# Redesigning a nanobody against a DUF938 protein

The target is a DUF938 domain-containing protein from a Gammaproteobacteria bacterium. All structures and binding effects here come from computer prediction, not laboratory testing.

Target: MIDLLGNNEDLSRVDAIVCINVAHIVAWTGVERLFSIAANILESRGVLYFYGPYRYPDRTLEPSNVAFDRWLKEHNPVSGIRDYAAVESLAESSGFTLGGDRSMPSNNRSIWWVRETPAQQNDR

Starting nanobody: QVQLQESGGGLVQAGGSLRLSCAASGTIFSDYITGWYRQAPGKEREFVATIDLLGIPDYADSVKGRFTISRDNAKNTVYLQMNSLKPEDTAVYYCAVLEIGPFDPSNFKSYWGQGTQVTVSS

The two are predicted to dock like this:
Amino acid sequence: MIDLLGNNEDLSRVDAIVCINVAHIVAWTGVERLFSIAANILESRGVLYFYGPYRYPDRTLEPSNVAFDRWLKEHNPVSGIRDYAAVESLAESSGFTLGGDRSMPSNNRSIWWVRETPAQQNDR
Amino acid sequence: QVQLQESGGGLVQAGGSLRLSCAASGTIFSDYITGWYRQAPGKEREFVATIDLLGIPDYADSVKGRFTISRDNAKNTVYLQMNSLKPEDTAVYYCAVLEIGPFDPSNFKSYWGQGTQVTVSS
């Protein structure tokens, strides 16, 4: 278990991080921190994988996800189904590019982000 | 079977402190959002504090700076440290866990303790 409060700064690099039902559960600051930690511990071209529901501007959120979003927010005001565009913007500013976005059962998505190669760090 | 057991409530004078505990069985607090909620007489139950699976807390504005939520994963227990208590903090305090099925979000359910009374006298 990775301690996201910073007590595990000496973690070995890994090839993949898998987050199932995390992005809509934690506060947005938790999503930001997740990308920051992933950028630090993933190998070059390592994968950050997200499983869960997302809101897209070109389609209506499914009734099951509307109910789920309401339940999340009623119990934890900082939670909620995230706008894909906001997550994409955060990923790009964190040094990740989209690897893929696939439809899954029960109106979920598999979305994975690829760690960009930090060319500047090794040019010397 | 999920069971949540609160303790630590009581009567305290304004400005005082209390520490609530909630021990769980049949669930694992570190897998989910867990937190504290309260209900004063004649009012709706309201959010007080949560701690998420990443260990990141969130607080209602009315308690920020006075209350601290924490979790002990080894004991499967969440705590609420309540400092600088005010008469308006008087309520029944409930702990809850928000369980979500890992691959089926239609499997979401909250589980609640029986509550513990906190009474703050002026």

Numbering runs sequentially along each chain, without an antibody scheme. The nanobody's CDR3 loop lies against the target's helical Phe68, Trp71 and His75 and reaches its strand residues Ile20, Tyr51 and Asn108. CDR2 covers the target's Val22, Ile25 and Val26, while framework residues meet its His75 and Pro77.

Every replacement is in the binder, and each design is built on and compared with the baseline, the best design so far.

## Design 1: glycine 55 to alanine, isoleucine 100 to leucine, phenylalanine 108 to tyrosine

Gly55 grazes the target's Leu5. Ile100 and Phe108 share its Phe68 and Trp71, and Ile100 also meets its Ile25. True or false: these replacements strengthen binding.

Prediction: false; binding is essentially unchanged, and the baseline stays. All three keep their partners, probably because their chemistry changes little, though binder Leu53 loses the target's Ile25.

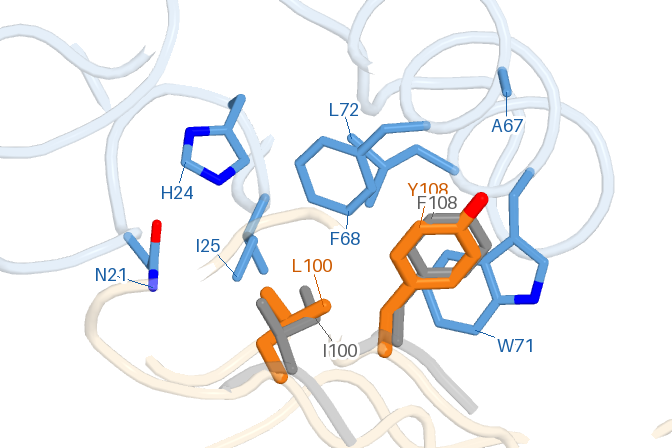
Leu100 and Tyr108 near the target's Ile25, Phe68 and Trp71, with old side chains gray, new ones orange and target residues blue. These views use one predicted model apiece and draw its polar contacts as dashes; the description keeps to bonds found in a majority of the models.

## Design 2: glycine 101 to aspartate, proline 105 to valine, phenylalanine 108 to tyrosine

Gly101's backbone hydrogen-bonds to the target's Asn21. Pro105 rests on the target's Phe68 and Asn108, and Phe108 on its Phe68 and Trp71. Does this set improve recognition?

Prediction: no; recognition is about the same, and the baseline stands. Those contacts survive. Val105 adds the target's Pro53 while binder Phe103 loses its Ile20, perhaps an even trade.

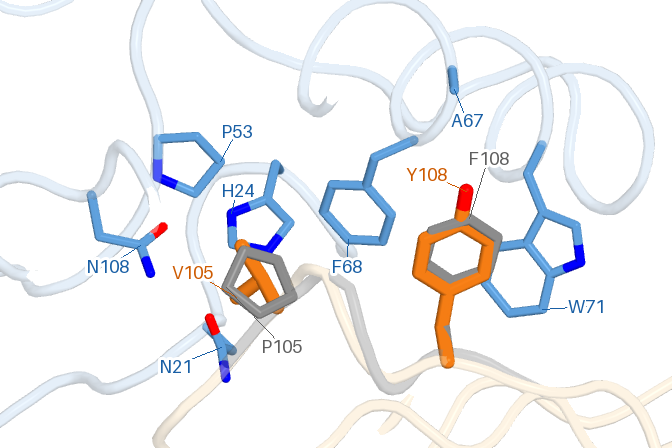
Val105 and Tyr108 near the target's Pro53, Phe68, Trp71 and Asn108.

## Design 3: leucine 54 to alanine, leucine 98 to phenylalanine, proline 102 to alanine

Leu54 contacts the target's Leu4, Val26 and Gly30, and Leu98 its Trp71 and His75. Pro102 skims its Ile20, Asn21 and Tyr51. Do these replacements favour binding or disfavour it?

Prediction: they strongly disfavour it and are dropped. No reliable pose emerges. Alanine may leave a hydrophobic gap at 54, or phenylalanine may crowd 98.

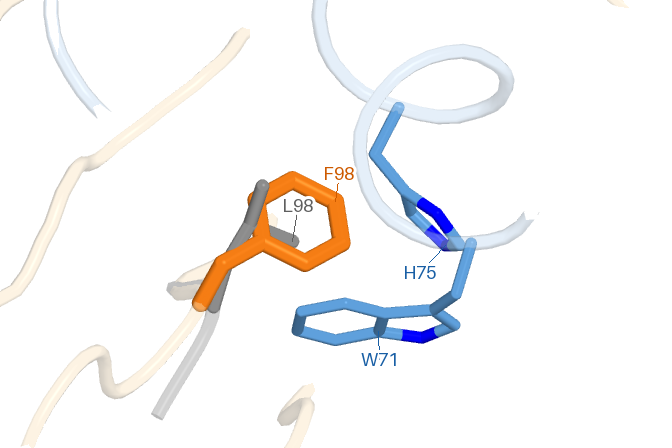
Phe98, overlaid on the baseline pose, beside the target's Trp71 and His75.

## Design 4: isoleucine 56 to valine, phenylalanine 108 to glutamine

Ile56 brushes the target's Gly30, and Phe108 lies against its Phe68 and Trp71. What does this pair do to affinity?

Prediction: it lowers affinity and is discarded. Val56 grazes the target's Arg33, and binder Thr50 loses its hydrogen bond to the target's Asn76. Gln108 reaches both rings, but a polar amide plausibly suits them less well.

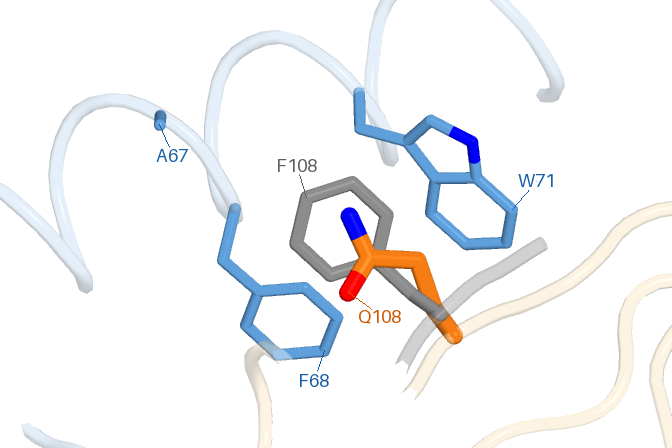
Gln108 beside the target's Ala67, Phe68 and Trp71.

## Design 5: leucine 98 to valine, phenylalanine 103 to lysine, serine 110 to isoleucine

Leu98 sits against the target's Trp71 and His75, which Ser110 only skims. Phe103 contacts the target's Ile20 and makes a backbone hydrogen bond to its Tyr51. True or false: these replacements strengthen binding.

Prediction: false; binding gets much weaker, so the baseline remains. The model cannot place the binder with confidence. Shortening residue 98 or putting a charge beside hydrophobic Ile20 could be responsible.

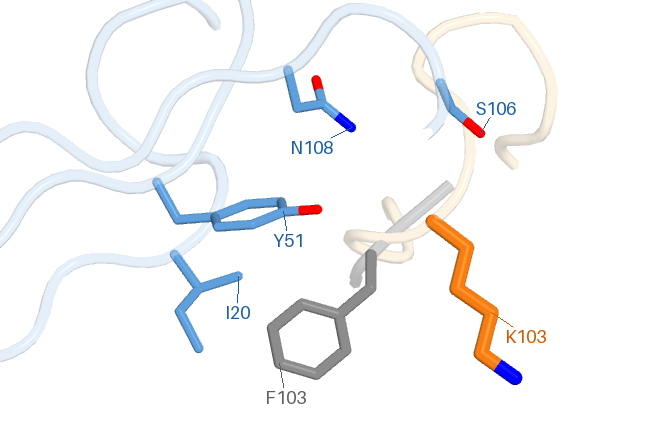
Lys103 near the target's Ile20, Tyr51, Ser106 and Asn108.

## Design 6: isoleucine 100 to valine, proline 102 to leucine, lysine 109 to tyrosine

Ile100 meets the target's Ile25, Phe68 and Trp71. Pro102 lightly touches its Ile20, Asn21 and Tyr51, and Lys109 its Trp71. Does this trio improve recognition?

Prediction: no, recognition worsens, and the trio is dropped. The pose is uncertain, so contacts offer no explanation, though losing proline might loosen CDR3.

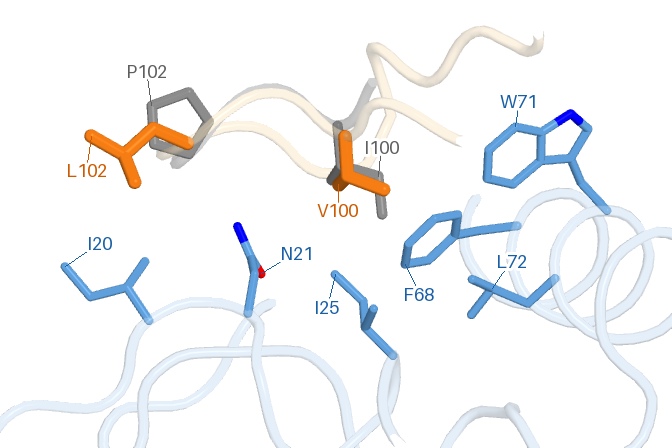
Val100 and Leu102 near the target's Ile20, Asn21, Ile25, Phe68 and Trp71.

## Design 7: isoleucine 100 to leucine, phenylalanine 108 to isoleucine

Both original residues press on the target's Phe68 and Trp71. Does this pair favour binding or disfavour it?

Prediction: it strongly disfavours binding and is set aside. There is no dependable pose. Since Design 1 tolerates Leu100, suspicion falls on branched Ile108 replacing a flat ring.

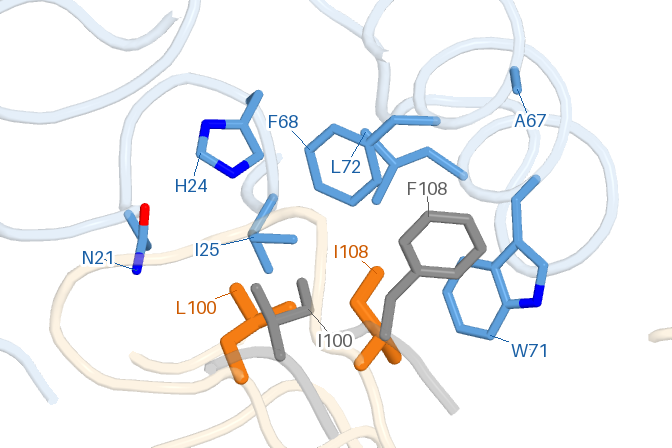
Leu100 and Ile108 near the target's Ile25, Phe68 and Trp71.

## Design 8: aspartate 52 to proline, isoleucine 56 to methionine

Asp52 rests on the target's Val26, and Ile56 brushes its Gly30. What do these replacements do to affinity?

Prediction: they lower it, and neither is kept. The binder's placement is doubtful. Proline restricts the backbone and might distort CDR2.

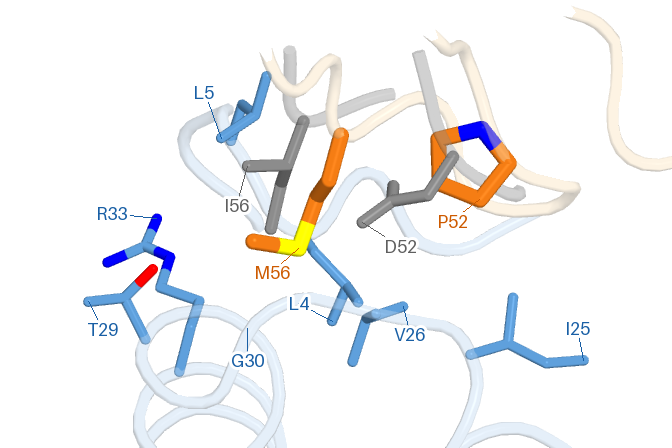
Pro52 and Met56 near the target's Val26, Gly30 and Arg33.

## Design 9: isoleucine 33 to tyrosine, leucine 54 to phenylalanine, aspartate 104 to isoleucine

Ile33, in CDR1, contacts the target's Ile25 and Asn76, and Leu54 its Leu4, Val26 and Gly30. Asp104 hydrogen-bonds to its Ser106. True or false: this combination strengthens binding.

Prediction: false; binding gets weaker, and the baseline holds. No convincing complex forms. The rings may be too bulky, and isoleucine's side chain cannot hydrogen-bond.

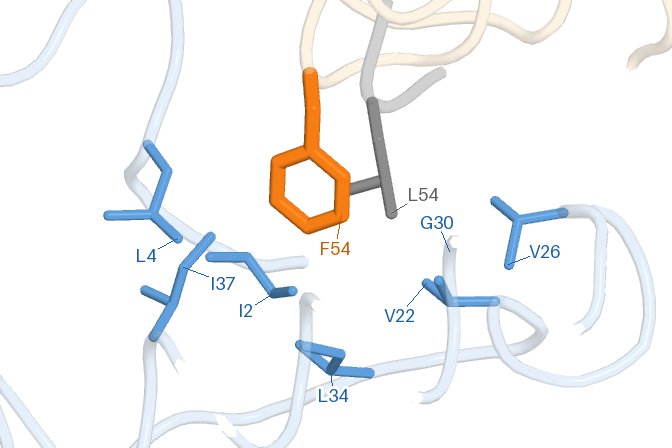
Phe54 near the target's Leu4, Val26, Gly30 and Leu34.

## Design 10: aspartate 58 to asparagine, serine 110 to threonine

Asp58 lies against the target's Val78, and Ser110 skims its Trp71 and His75. Does this pair improve recognition?

Prediction: yes, recognition improves, making this the baseline. Asn58 keeps Val78 and adds a hydrogen bond to the target's Asn76. Thr110 hydrogen-bonds to Trp71 and His75 and nestles against the latter. An amide can donate a bond, and threonine's methyl may steady its hydroxyl, so either could contribute.

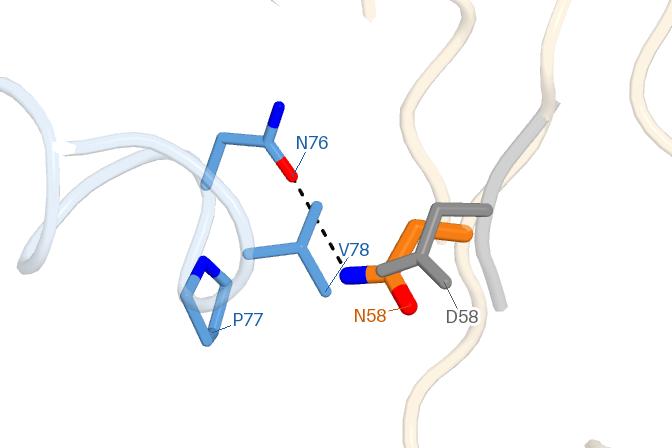
Asn58 beside the target's Asn76, Pro77 and Val78.

## Design 11: threonine 50 to serine, aspartate 104 to glutamine

Thr50 both contacts and hydrogen-bonds to the target's Asn76, while Asp104 now rests on its Ser106. Does this pair favour binding or disfavour it?

Prediction: it disfavours binding and is dropped. Ser50 keeps the bond but loses the packing, probably for lack of a methyl. Gln104 only grazes the target's Ser106 and Asn108, and binder Asn58 and Phe103 lose hydrogen bonds.

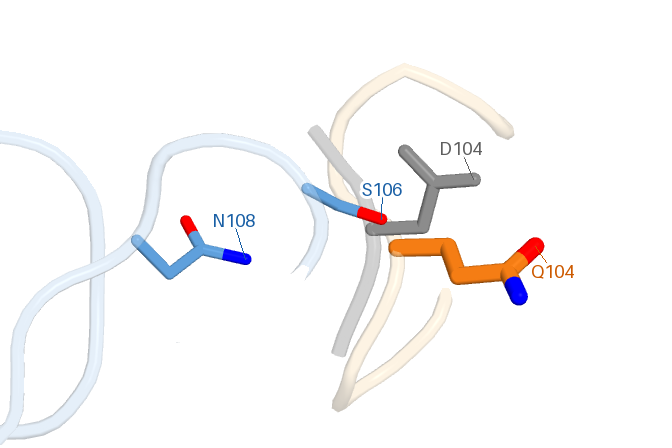
Gln104 near the target's Ser106 and Asn108.

## Design 12: threonine 50 to isoleucine, glycine 101 to tyrosine, phenylalanine 108 to serine

Thr50 hydrogen-bonds to the target's Asn76, and Gly101's backbone to its Asn21. Phe108 covers its Ala67, Phe68 and Trp71. What does this trio do to affinity?

Prediction: it lowers affinity, leaving the baseline in place. Ile50, lacking a hydroxyl, only packs, Tyr101 loses the backbone bond, and small Ser108 reaches just Trp71. Any of these losses could matter.

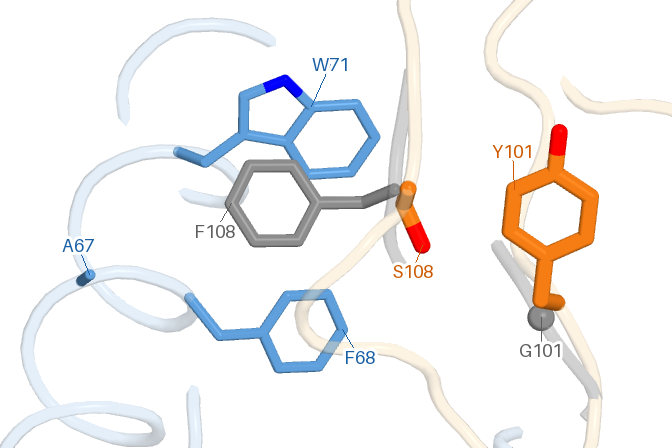
Ser108 and Tyr101, with the target's Ala67, Phe68 and Trp71.

## Design 13: isoleucine 33 to threonine, proline 105 to arginine, phenylalanine 108 to tyrosine

Ile33 contacts the target's Ile25 and Asn76, Pro105 its Phe68, Ser106 and Asn108, and Phe108 its Ala67, Phe68 and Trp71. True or false: these replacements strengthen binding.

Prediction: true, binding improves, and all three enter the baseline. Arg105 extends to the target's Pro53 and Ser64 and hydrogen-bonds to its Asn65 and Asn108. That long, polar reach is the likeliest explanation, though it is not tested alone. Tyr108 keeps both rings, Thr33 makes only faint contact, and binder Asn58 loses its bond to Asn76.

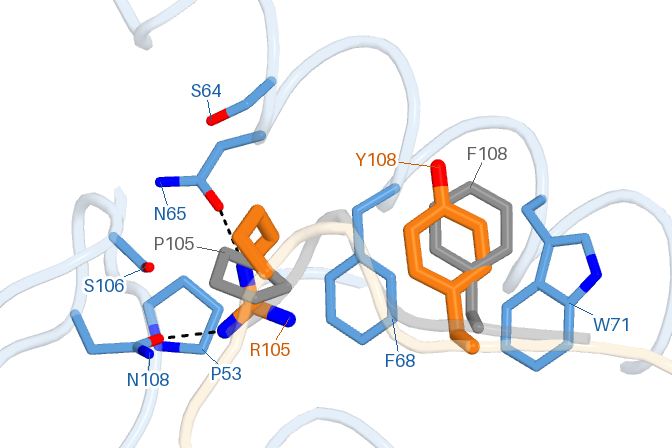
Arg105 and Tyr108 near the target's Pro53, Ser64, Asn65, Phe68, Trp71 and Asn108.

## Design 14: leucine 53 to isoleucine, isoleucine 100 to valine

Leu53 meets the target's Val22 and Ile25, and Ile100 its Asn21, Ile25, Phe68 and Trp71. Does this pair improve recognition?

Prediction: yes, recognition improves, and this becomes the baseline. Ile53 trades Ile25 for the target's Val26, Val100 keeps every partner, and binder Arg105 gains a backbone hydrogen bond to the target's Ser106. Subtle reshaping may seat the loops better. Design 6's setback therefore may lie with its other replacements.

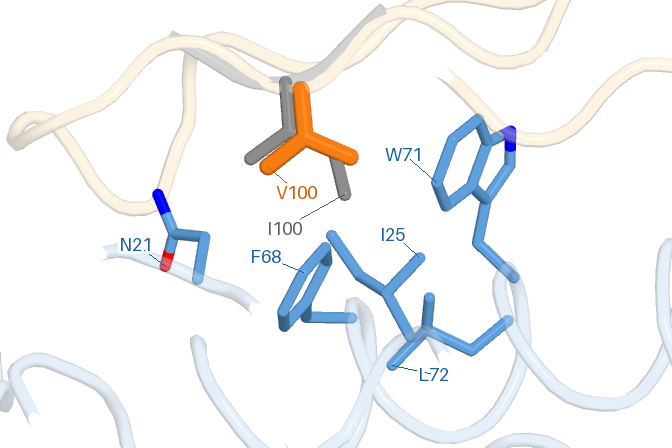
Val100 among the target's Asn21, Ile25, Phe68 and Trp71.

## Design 15: glycine 101 to phenylalanine, phenylalanine 103 to tryptophan, tyrosine 108 to histidine

Gly101 and Phe103 make backbone hydrogen bonds to the target's Asn21 and Asn108, respectively. Phe103 also contacts its Ile20 and Tyr51, and Tyr108 its Phe68 and Trp71. Do these replacements favour binding or disfavour it?

Prediction: they disfavour it and are dropped. Phe101 and His108 keep their partners, but Trp103 loses the backbone bond, and binder Leu54, Val100 and Arg105 shed some packing. The added bulk may displace CDR3.

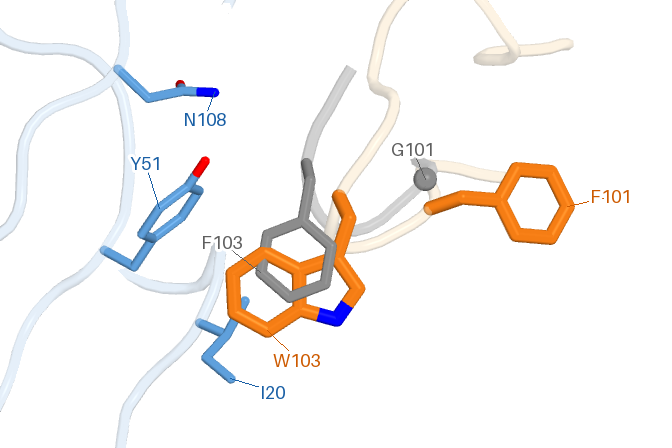
Trp103 and Phe101, with the target's Ile20, Tyr51 and Asn108.

## The final design

Design 14 is best overall, with a confidently modelled interface and far better predicted binding than the start. It carries Thr33, Ile53, Asn58, Val100, Arg105, Tyr108 and Thr110.

Final nanobody: QVQLQESGGGLVQAGGSLRLSCAASGTIFSDYTTGWYRQAPGKEREFVATIDILGIPNYADSVKGRFTISRDNAKNTVYLQMNSLKPEDTAVYYCAVLEVGPFDRSNYKTYWGQGTQVTVSS

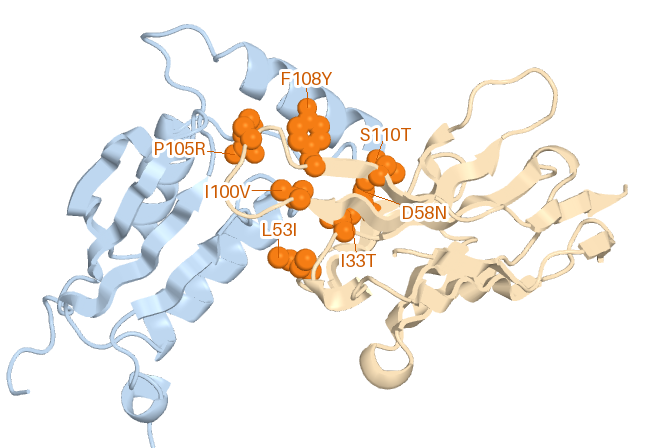
The whole final complex, target pale blue and binder pale orange, with side chains that differ from the start as orange spheres.

## What this target wants

Around the target's Phe68, Trp71 and His75, the predictions favour leucine at binder position 98, a compact aliphatic residue at 100, phenylalanine or tyrosine at 108 and threonine at 110. Framework Tyr37, Phe47 and Trp112 cover its His75 and Pro77.

They favour aliphatic residues at binder positions 53 and 54 for the patch around the target's Val26, and Phe103 for its Ile20 and Tyr51. Polar sites appear to suit binder Thr50 at the target's Asn76, Asp104 at its Ser106, and Arg105 at its Asn65 and Asn108.

The predictions discourage smaller or nonaromatic residues at binder position 108, large rings at 101, proline at 52, and replacing Thr50, Leu54, Leu98, Pro102, Phe103 or Asp104. Because replacements always come in groups, each preference is an inference.